The target was an RNA-binding protein from unclassified Candidatus Bathyarchaeota.

Target sequence: MAELRESLGLDLEEFFGTKPRIELLETRDCEVFLSNGKAVLLRMDDNIVPTLLFDEYLPLLPRVVVDMGAIPHICNGADVMAPGILRVEGEFSKDDLVLVVDERHGRPLAVGRALTDSETVKSAKHGRVVKNLHYVGDKIWKTLKKI

Starting nanobody binder, numbered sequentially along the chain: QVQLQESGGGLVQAGGSLRLSCAASERRSNFFAVGWFRQGPGKEREFAAAILMLGGIRYYADSVKGRFTISRDNDKNTVYLQMNSLKPDDTAVYYCAANKSFRVDRIYRPDGYKYWGQGTQVTVSS

Computed backbone of the complex, before any changes:
Amino acid sequence: MAELRESLGLDLEEFFGTKPRIELLETRDCEVFLSNGKAVLLRMDDNIVPTLLFDEYLPLLPRVVVDMGAIPHICNGADVMAPGILRVEGEFSKDDLVLVVDERHGRPLAVGRALTDSETVKSAKHGRVVKNLHYVGDKIWKTLKKI
Amino acid sequence: QVQLQESGGGLVQAGGSLRLSCAASERRSNFFAVGWFRQGPGKEREFAAAILMLGGIRYYADSVKGRFTISRDNDKNTVYLQMNSLKPDDTAVYYCAANKSFRVDRIYRPDGYKYWGQGTQVTVSS
Repeated sequence: MAELRESLGLDLEEFFGTKPRIELLETRDCEVFLSNGKAVLLRMDDNIVPTLLFDEYLPLLPRVVVDMGAIPHICNGADVMAPGILRVEGEFSKDDLVLVVDERHGRPLAVGRALTDSETVKSAKHGRVVKNLHYVGDKIWKTLKKI
Repeated sequence: QVQLQESGGGLVQAGGSLRLSCAASERRSNFFAVGWFRQGPGKEREFAAAILMLGGIRYYADSVKGRFTISRDNDKNTVYLQMNSLKPDDTAVYYCAANKSFRVDRIYRPDGYKYWGQGTQVTVSS
């Protein structure tokens, strides 16, 4: 972790408050921002996404609950398909972030981007409805677990 | 110094609609949250709606839920409040507010927001 450049247009010290130590980890595919050694944000192109380790933020996201059959696919990077969804908790619009969770324990599996609104997802029978951005077991996840 | 500018207020008959806009003076304002507050005659400033810029999470006061919709356009750095089914009780000065800090426990409260616009008057006639 070399010298960190303040993120493009983000004042991370103000965002996290209380004089956090901010670090930047650059990877080939994204930038990872750490606050006091904890990975909290990913920058993917022009999007900022919470990591699956940002425990304070993840509970704020609306939830897409998937069945047991969907879990292996999501944890292998697949997008969420409508048939794999058991229910939606909370409200969202197209392009909002959602937390994909399992049916048994509500365990976080992925952070995704909604491809349509929550009402449409609730009634959808077919098609891709959430784009998988960051999931348990991806390259970034494995890197973050070692920190 | 970040400045917020509201627009879209005006006079409307009950049952009508208005769309308020809140634009920041800087293109990359990096807000954590943007909210709308309103102050009716002789009343305290009260929460109406807010959106978290990371992820698009939305909050509404019970009095406006189902009638108001907060949204954003990141390309224009603008937050909107679509107000439908307006009632005379919705008459107020509407303020846009923003904060750059991660303070989710204060989303509903005016002291959770550091930056404020000058306000735009919404008047709903019967």

All structures and effects described here were computed, not measured by experiment.

## Round 1: L52P and G55L

With L52P and G55L in the binder's CDR2, predicted binding was far weaker than for the starting design. L52 had only grazed target Y57 and L60, while G55 had formed a backbone hydrogen bond with target L97. The variant had no reliable pose. Proline restricts the backbone and leucine needs room that glycine does not, so either may have disturbed the loop.

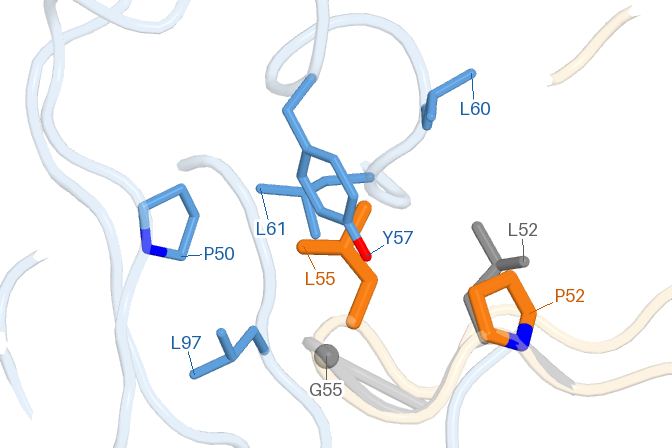
G55L and L52P laid onto the earlier pose near target P50, Y57, L60, L61 and L97, with old side chains gray, new ones orange and target residues blue. These views use one predicted model apiece and draw its polar contacts as dashes; some don't hold up in repeat predictions, and the text doesn't count them.

## Round 2: G56N and S101K

Modelling G56N in CDR2 and S101K in CDR3 suggested better binding. N56 rested against target D96, which glycine had hardly reached, and binder L54 gained contact with target L41. K101 lost serine's hydrogen bond to the backbone of target E14 and only brushed E14 and F15, although its positive charge may have suited the nearby glutamate. Both replacements were carried forward, their separate contributions unknown.

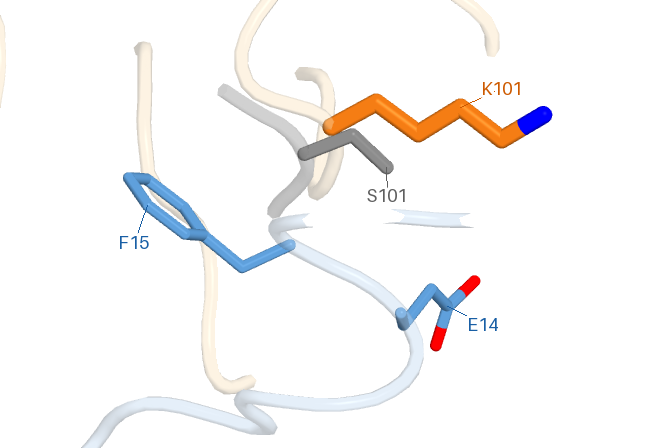
S101K beside target E14 and F15.

## Round 3: F32Y and L54N

In predicted binding, F32Y in CDR1 with L54N in CDR2 was a large step backward. F32 had lain against target F15 and Y57. L54 had nestled among target L41, I48, P50 and Y57, with a backbone hydrogen bond to Y57. No dependable pose emerged for the variant. Both replacements brought polar groups to largely nonpolar contacts, a plausible cause of the loss.

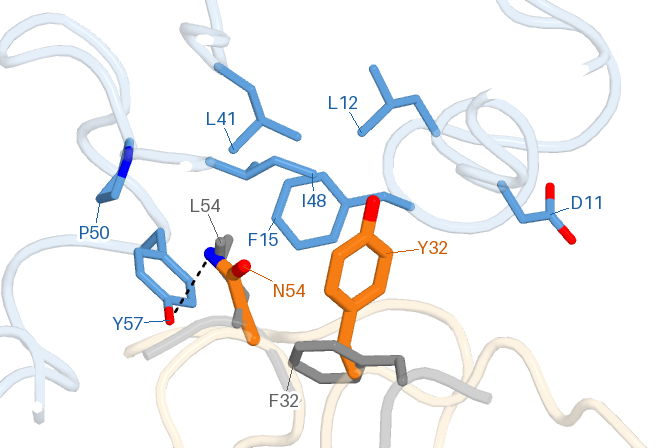
L54N and F32Y with target D11, L12, F15, L41, I48, P50 and Y57.

## Round 4: K100I and F102Y

When K100I and F102Y were introduced into CDR3, the modelled complex was weaker. Uncharged isoleucine could not keep lysine's salt bridge to target E14. F102 had made a backbone hydrogen bond with target F15 and contacted F15, F54, E56, Y57 and L60, whereas Y102 merely skimmed E14, F15 and F16. New CDR1 contacts with target D11 and L12 apparently did not compensate.

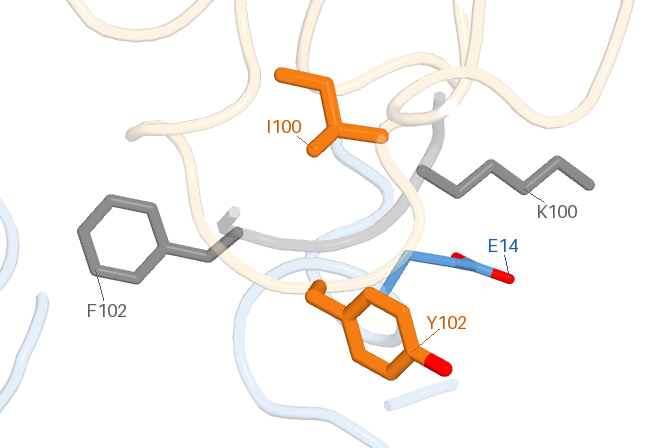
F102Y and K100I near target E14, with the old binder laid onto the new pose.

## Round 5: F31H and G55E

Predicted binding for the variant with F31H in CDR1 and G55E in CDR2 was far below that of the running best. F31 had had only marginal contact with target L10, while G55 had supplied the backbone bond to target L97. The variant could not be placed with confidence. As in round 1, a side chain at position 55 may have been hard to accommodate, though neither round tested this alone.

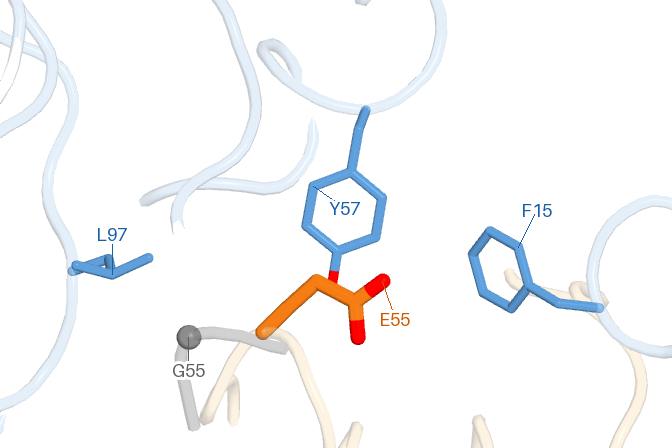
G55E laid onto the earlier pose, with target F15, Y57 and L97.

## Round 6: I57P

Modelling I57P in CDR2 pointed to better binding. Proline kept isoleucine's contacts with target L60 and L61 but lost that with target Y57. Binder L52 now pressed against target L60, and binder Y59 hydrogen-bonded to that residue's backbone, although the salt bridge from K100 to target E14 disappeared. The rigid ring probably held the loop in a shape that fitted this helical patch. This variant became the running best.

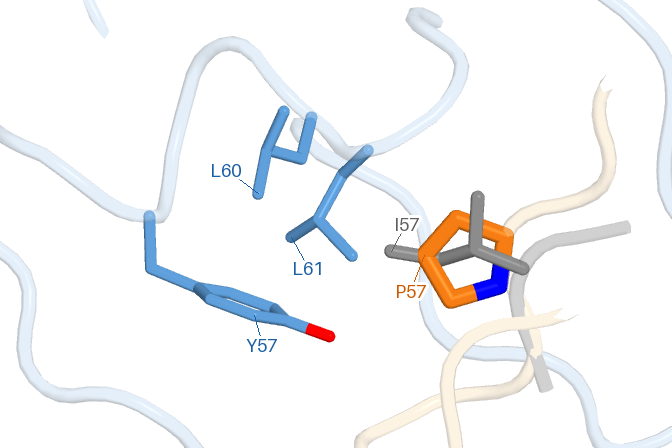
I57P with target Y57, L60 and L61.

## Round 7: F32I and F102N

In computed binding, F32I with F102N was a step down from the running best. I32 touched target F15 as phenylalanine had. N102 retained its backbone bond and contact with F15 but no longer reached target F54, E56, Y57 or L60. The likelier cause was therefore the small polar amide, which could not cover the same surface as an aromatic ring.

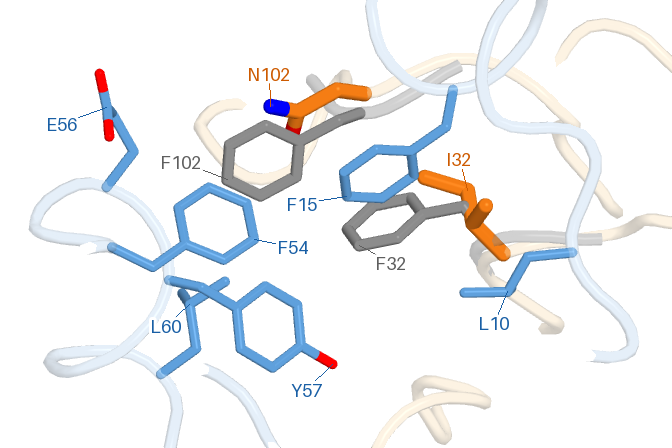
F102N and F32I with target L10, F15, F54, E56, Y57 and L60.

## Round 8: K100R and V104P

When K100R and V104P were introduced into CDR3, the complex was predicted to be tighter. R100 stayed against target E14 and restored the salt bridge, perhaps helped by arginine's long reach and broad charged group. P104 contacted target L60 as valine had, and may have stiffened the loop. The pair was carried forward, and neither could be credited alone.

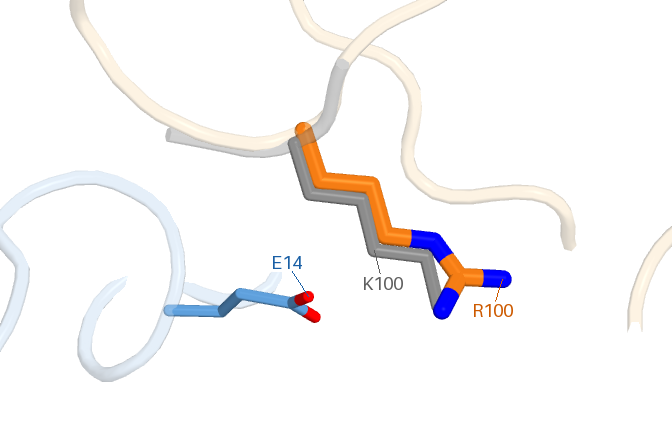
K100R beside target E14.

## Round 9: F102Y and Y115N

Predicted binding strength with F102Y and Y115N, both in CDR3, was lower than for the running best. Y102 added hydrogen bonds to the backbone of target E56 and Y57 but lost target L60. N115 gave up tyrosine's faint contact with target E14. CDR1 also lost contacts with target E6, D11 and Y57, so the new bonds may have come at the expense of overall fit.

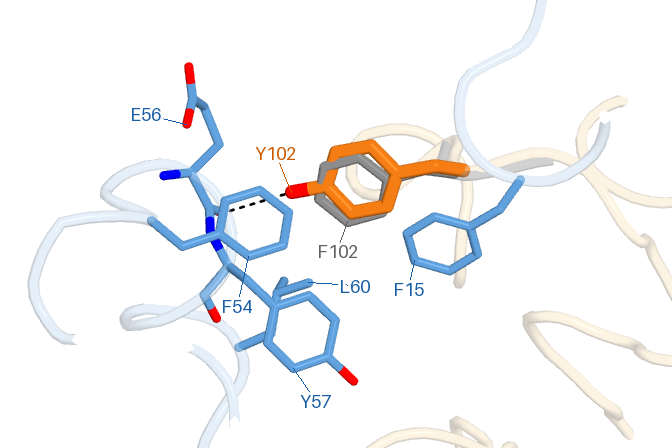
F102Y with target F15, F54, E56, Y57 and L60.

## Round 10: N30S and K114D

Modelling N30S in CDR1 with K114D in CDR3 suggested essentially unchanged binding. The shorter serine kept target L10 but lost D11, while binder F32 gained contact with L10. Position 114 had no lasting target contact with either side chain, which probably explained why reversing its charge was tolerated. The pair was not kept.

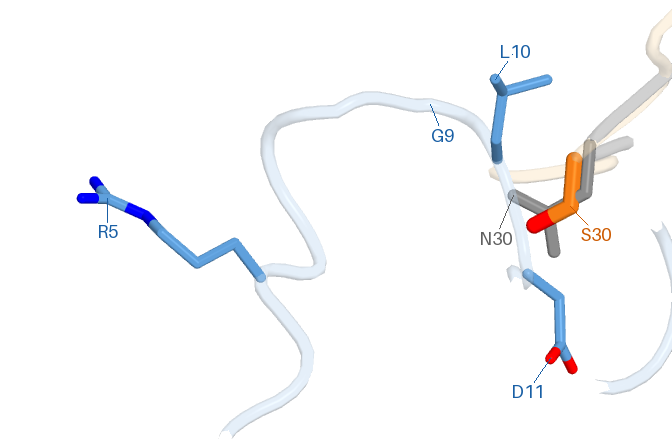
N30S with target R5, G9, L10 and D11.

## Round 11: N30S

In predicted binding, N30S alone was neither a gain nor a loss. This time serine kept target L10 and D11 and also reached R5, while binder F32 lost target Y57 and binder Y60 lost target E91. Either small polar side chain seemed adequate beside this target loop, and N30 stayed.

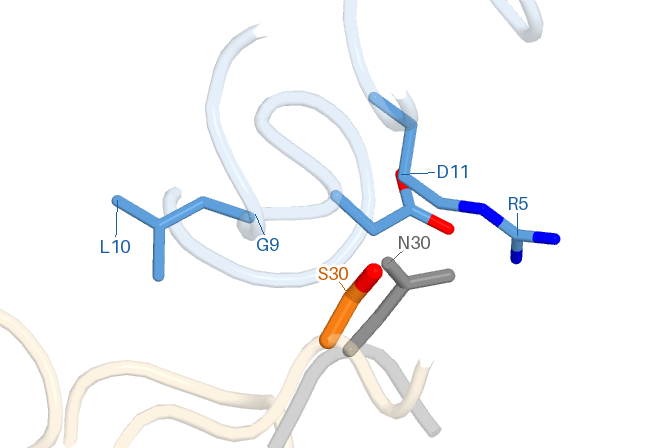
N30S near target R5, G9, L10 and D11.

## Round 12: F102Y

When F102Y was introduced alone, the modelled complex was weaker. Tyrosine kept the backbone bond to target F15 and again hydrogen-bonded to the backbone of target E56 and Y57, but lost contact with F54. The added hydroxyl was thus enough to lower predicted binding. It may have displaced the ring, or cost more to remove from water than its new bonds repaid.

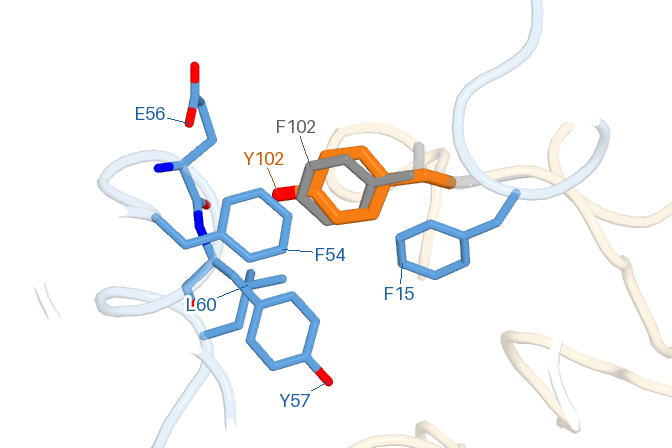
F102Y among target F15, F54, E56, Y57 and L60.

## Round 13: N30S and Y108G

Predicted binding with N30S and the CDR3 replacement Y108G was about level with the running best. S30 held target L10 but not D11, and binder F32 lost target Y57. Position 108 had no persistent target contact before or after. The lost contacts apparently mattered little, and the running best stood.

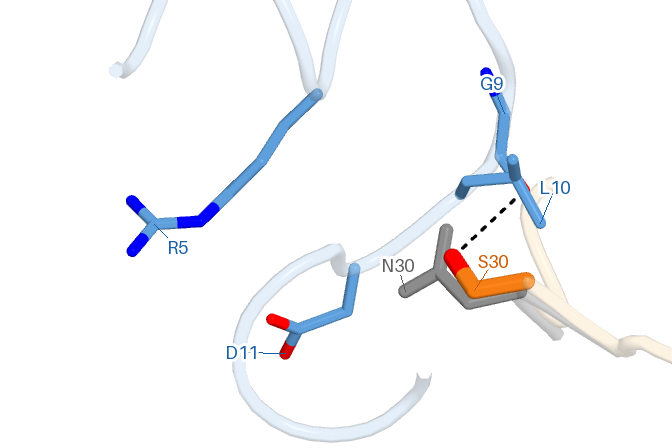
N30S beside target R5, G9, L10 and D11.

## Round 14: Y108G

Modelling Y108G alone suggested no real change in binding. Neither tyrosine nor glycine engaged the target steadily, and the only contact lost was between binder N30 and target D11. Even a large ring seemed dispensable away from the interface, but removing it offered no advantage and the replacement was dropped.

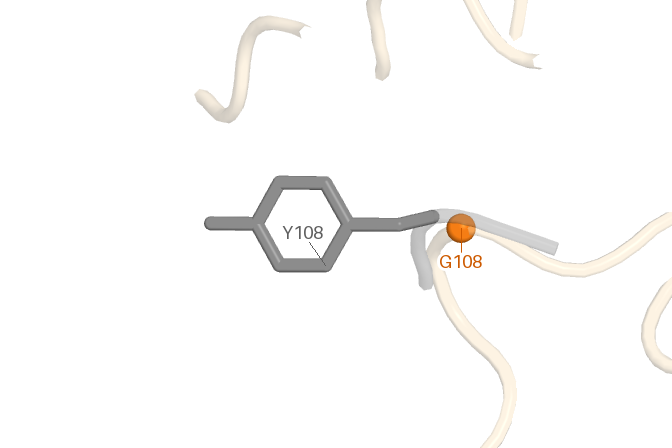
Y108G, with no target residue close enough to be drawn.

## Round 15: L52I and P104L

In predicted binding, L52I with P104L fell far behind the running best. I52 contacted target Y57 in place of L60, L104 still touched target L60, and binder N30 lost target D11. These modest shifts did not explain so large a loss. Isoleucine's branching near the backbone, or the removal of proline's rigidity, may have altered the loops.

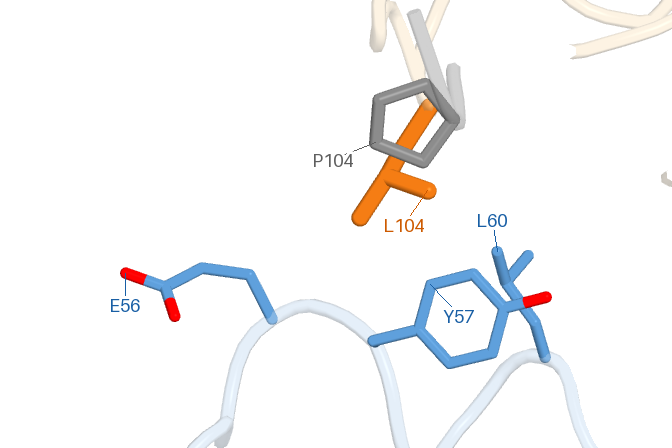
P104L with target E56, Y57 and L60.

## Round 16: L52F and F102S

When L52F and F102S were introduced, the complex was predicted to be much weaker. F52 kept the contact with target L60. S102 preserved its backbone bond and contact with target F15 but, like asparagine earlier, lost target F54, E56, Y57 and L60. Leaving that surface uncovered probably hurt, and the bulkier F52 may have added strain.

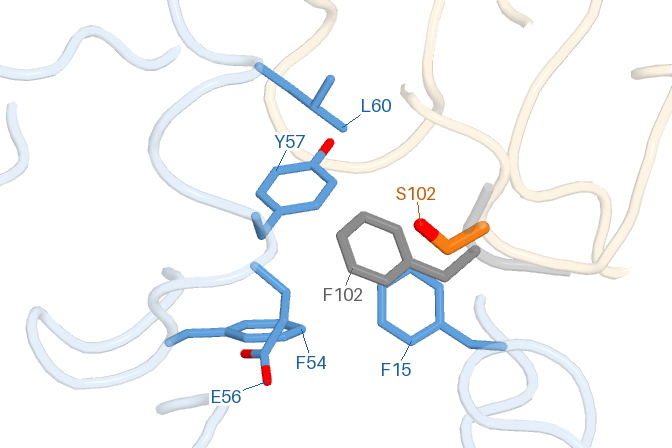
F102S with target F15, F54, E56, Y57 and L60.

## The resulting design

The best design overall came from round 8 and carried G56N, I57P, K100R, S101K and V104P. It had a confidently modelled interface and was predicted to bind far better than the starting design.

Final sequence: QVQLQESGGGLVQAGGSLRLSCAASERRSNFFAVGWFRQGPGKEREFAAAILMLGNPRYYADSVKGRFTISRDNDKNTVYLQMNSLKPDDTAVYYCAANRKFRPDRIYRPDGYKYWGQGTQVTVSS

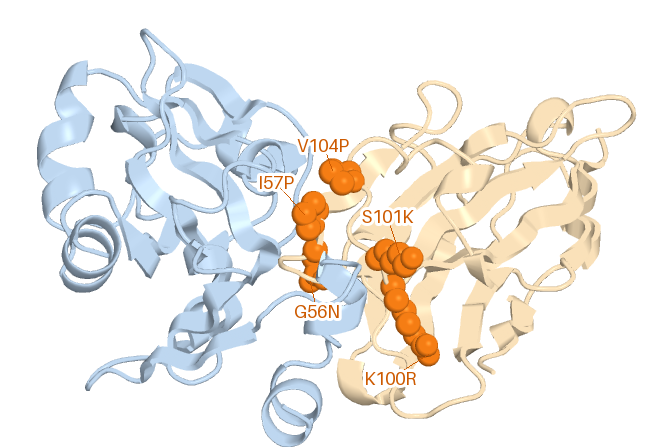
The whole final complex, with the target pale blue, the binder pale orange and side chains that differ from the start as orange spheres.

The predictions favored a binder that covered the target's hydrophobic surface with closely fitting nonpolar side chains. Binder F102 spanned target F15, F54, E56, Y57 and L60, and every variant with tyrosine, asparagine or serine there fared worse. Binder L54 lay among target L41, I48, P50 and Y57, with F32 against target F15 and Y57. Around target L60, the favored set was L52, P57 and P104, with P57 the only gain shown in isolation.

The preferred design also paired positive side chains with target acids, R100 with E14 and R58 with D96, with K101 and N56 alongside. Binder G55 and F102 made backbone hydrogen bonds to target L97 and F15. Binder positions 30, 108 and 114 tolerated the replacements tried, without benefit.

The predictions argued most clearly against shrinking F102 or making it polar, even for extra hydrogen bonds. They also counselled against replacing L52, L54 or G55, adding polarity at F32, or removing the charge at position 100, although that evidence came only from paired replacements.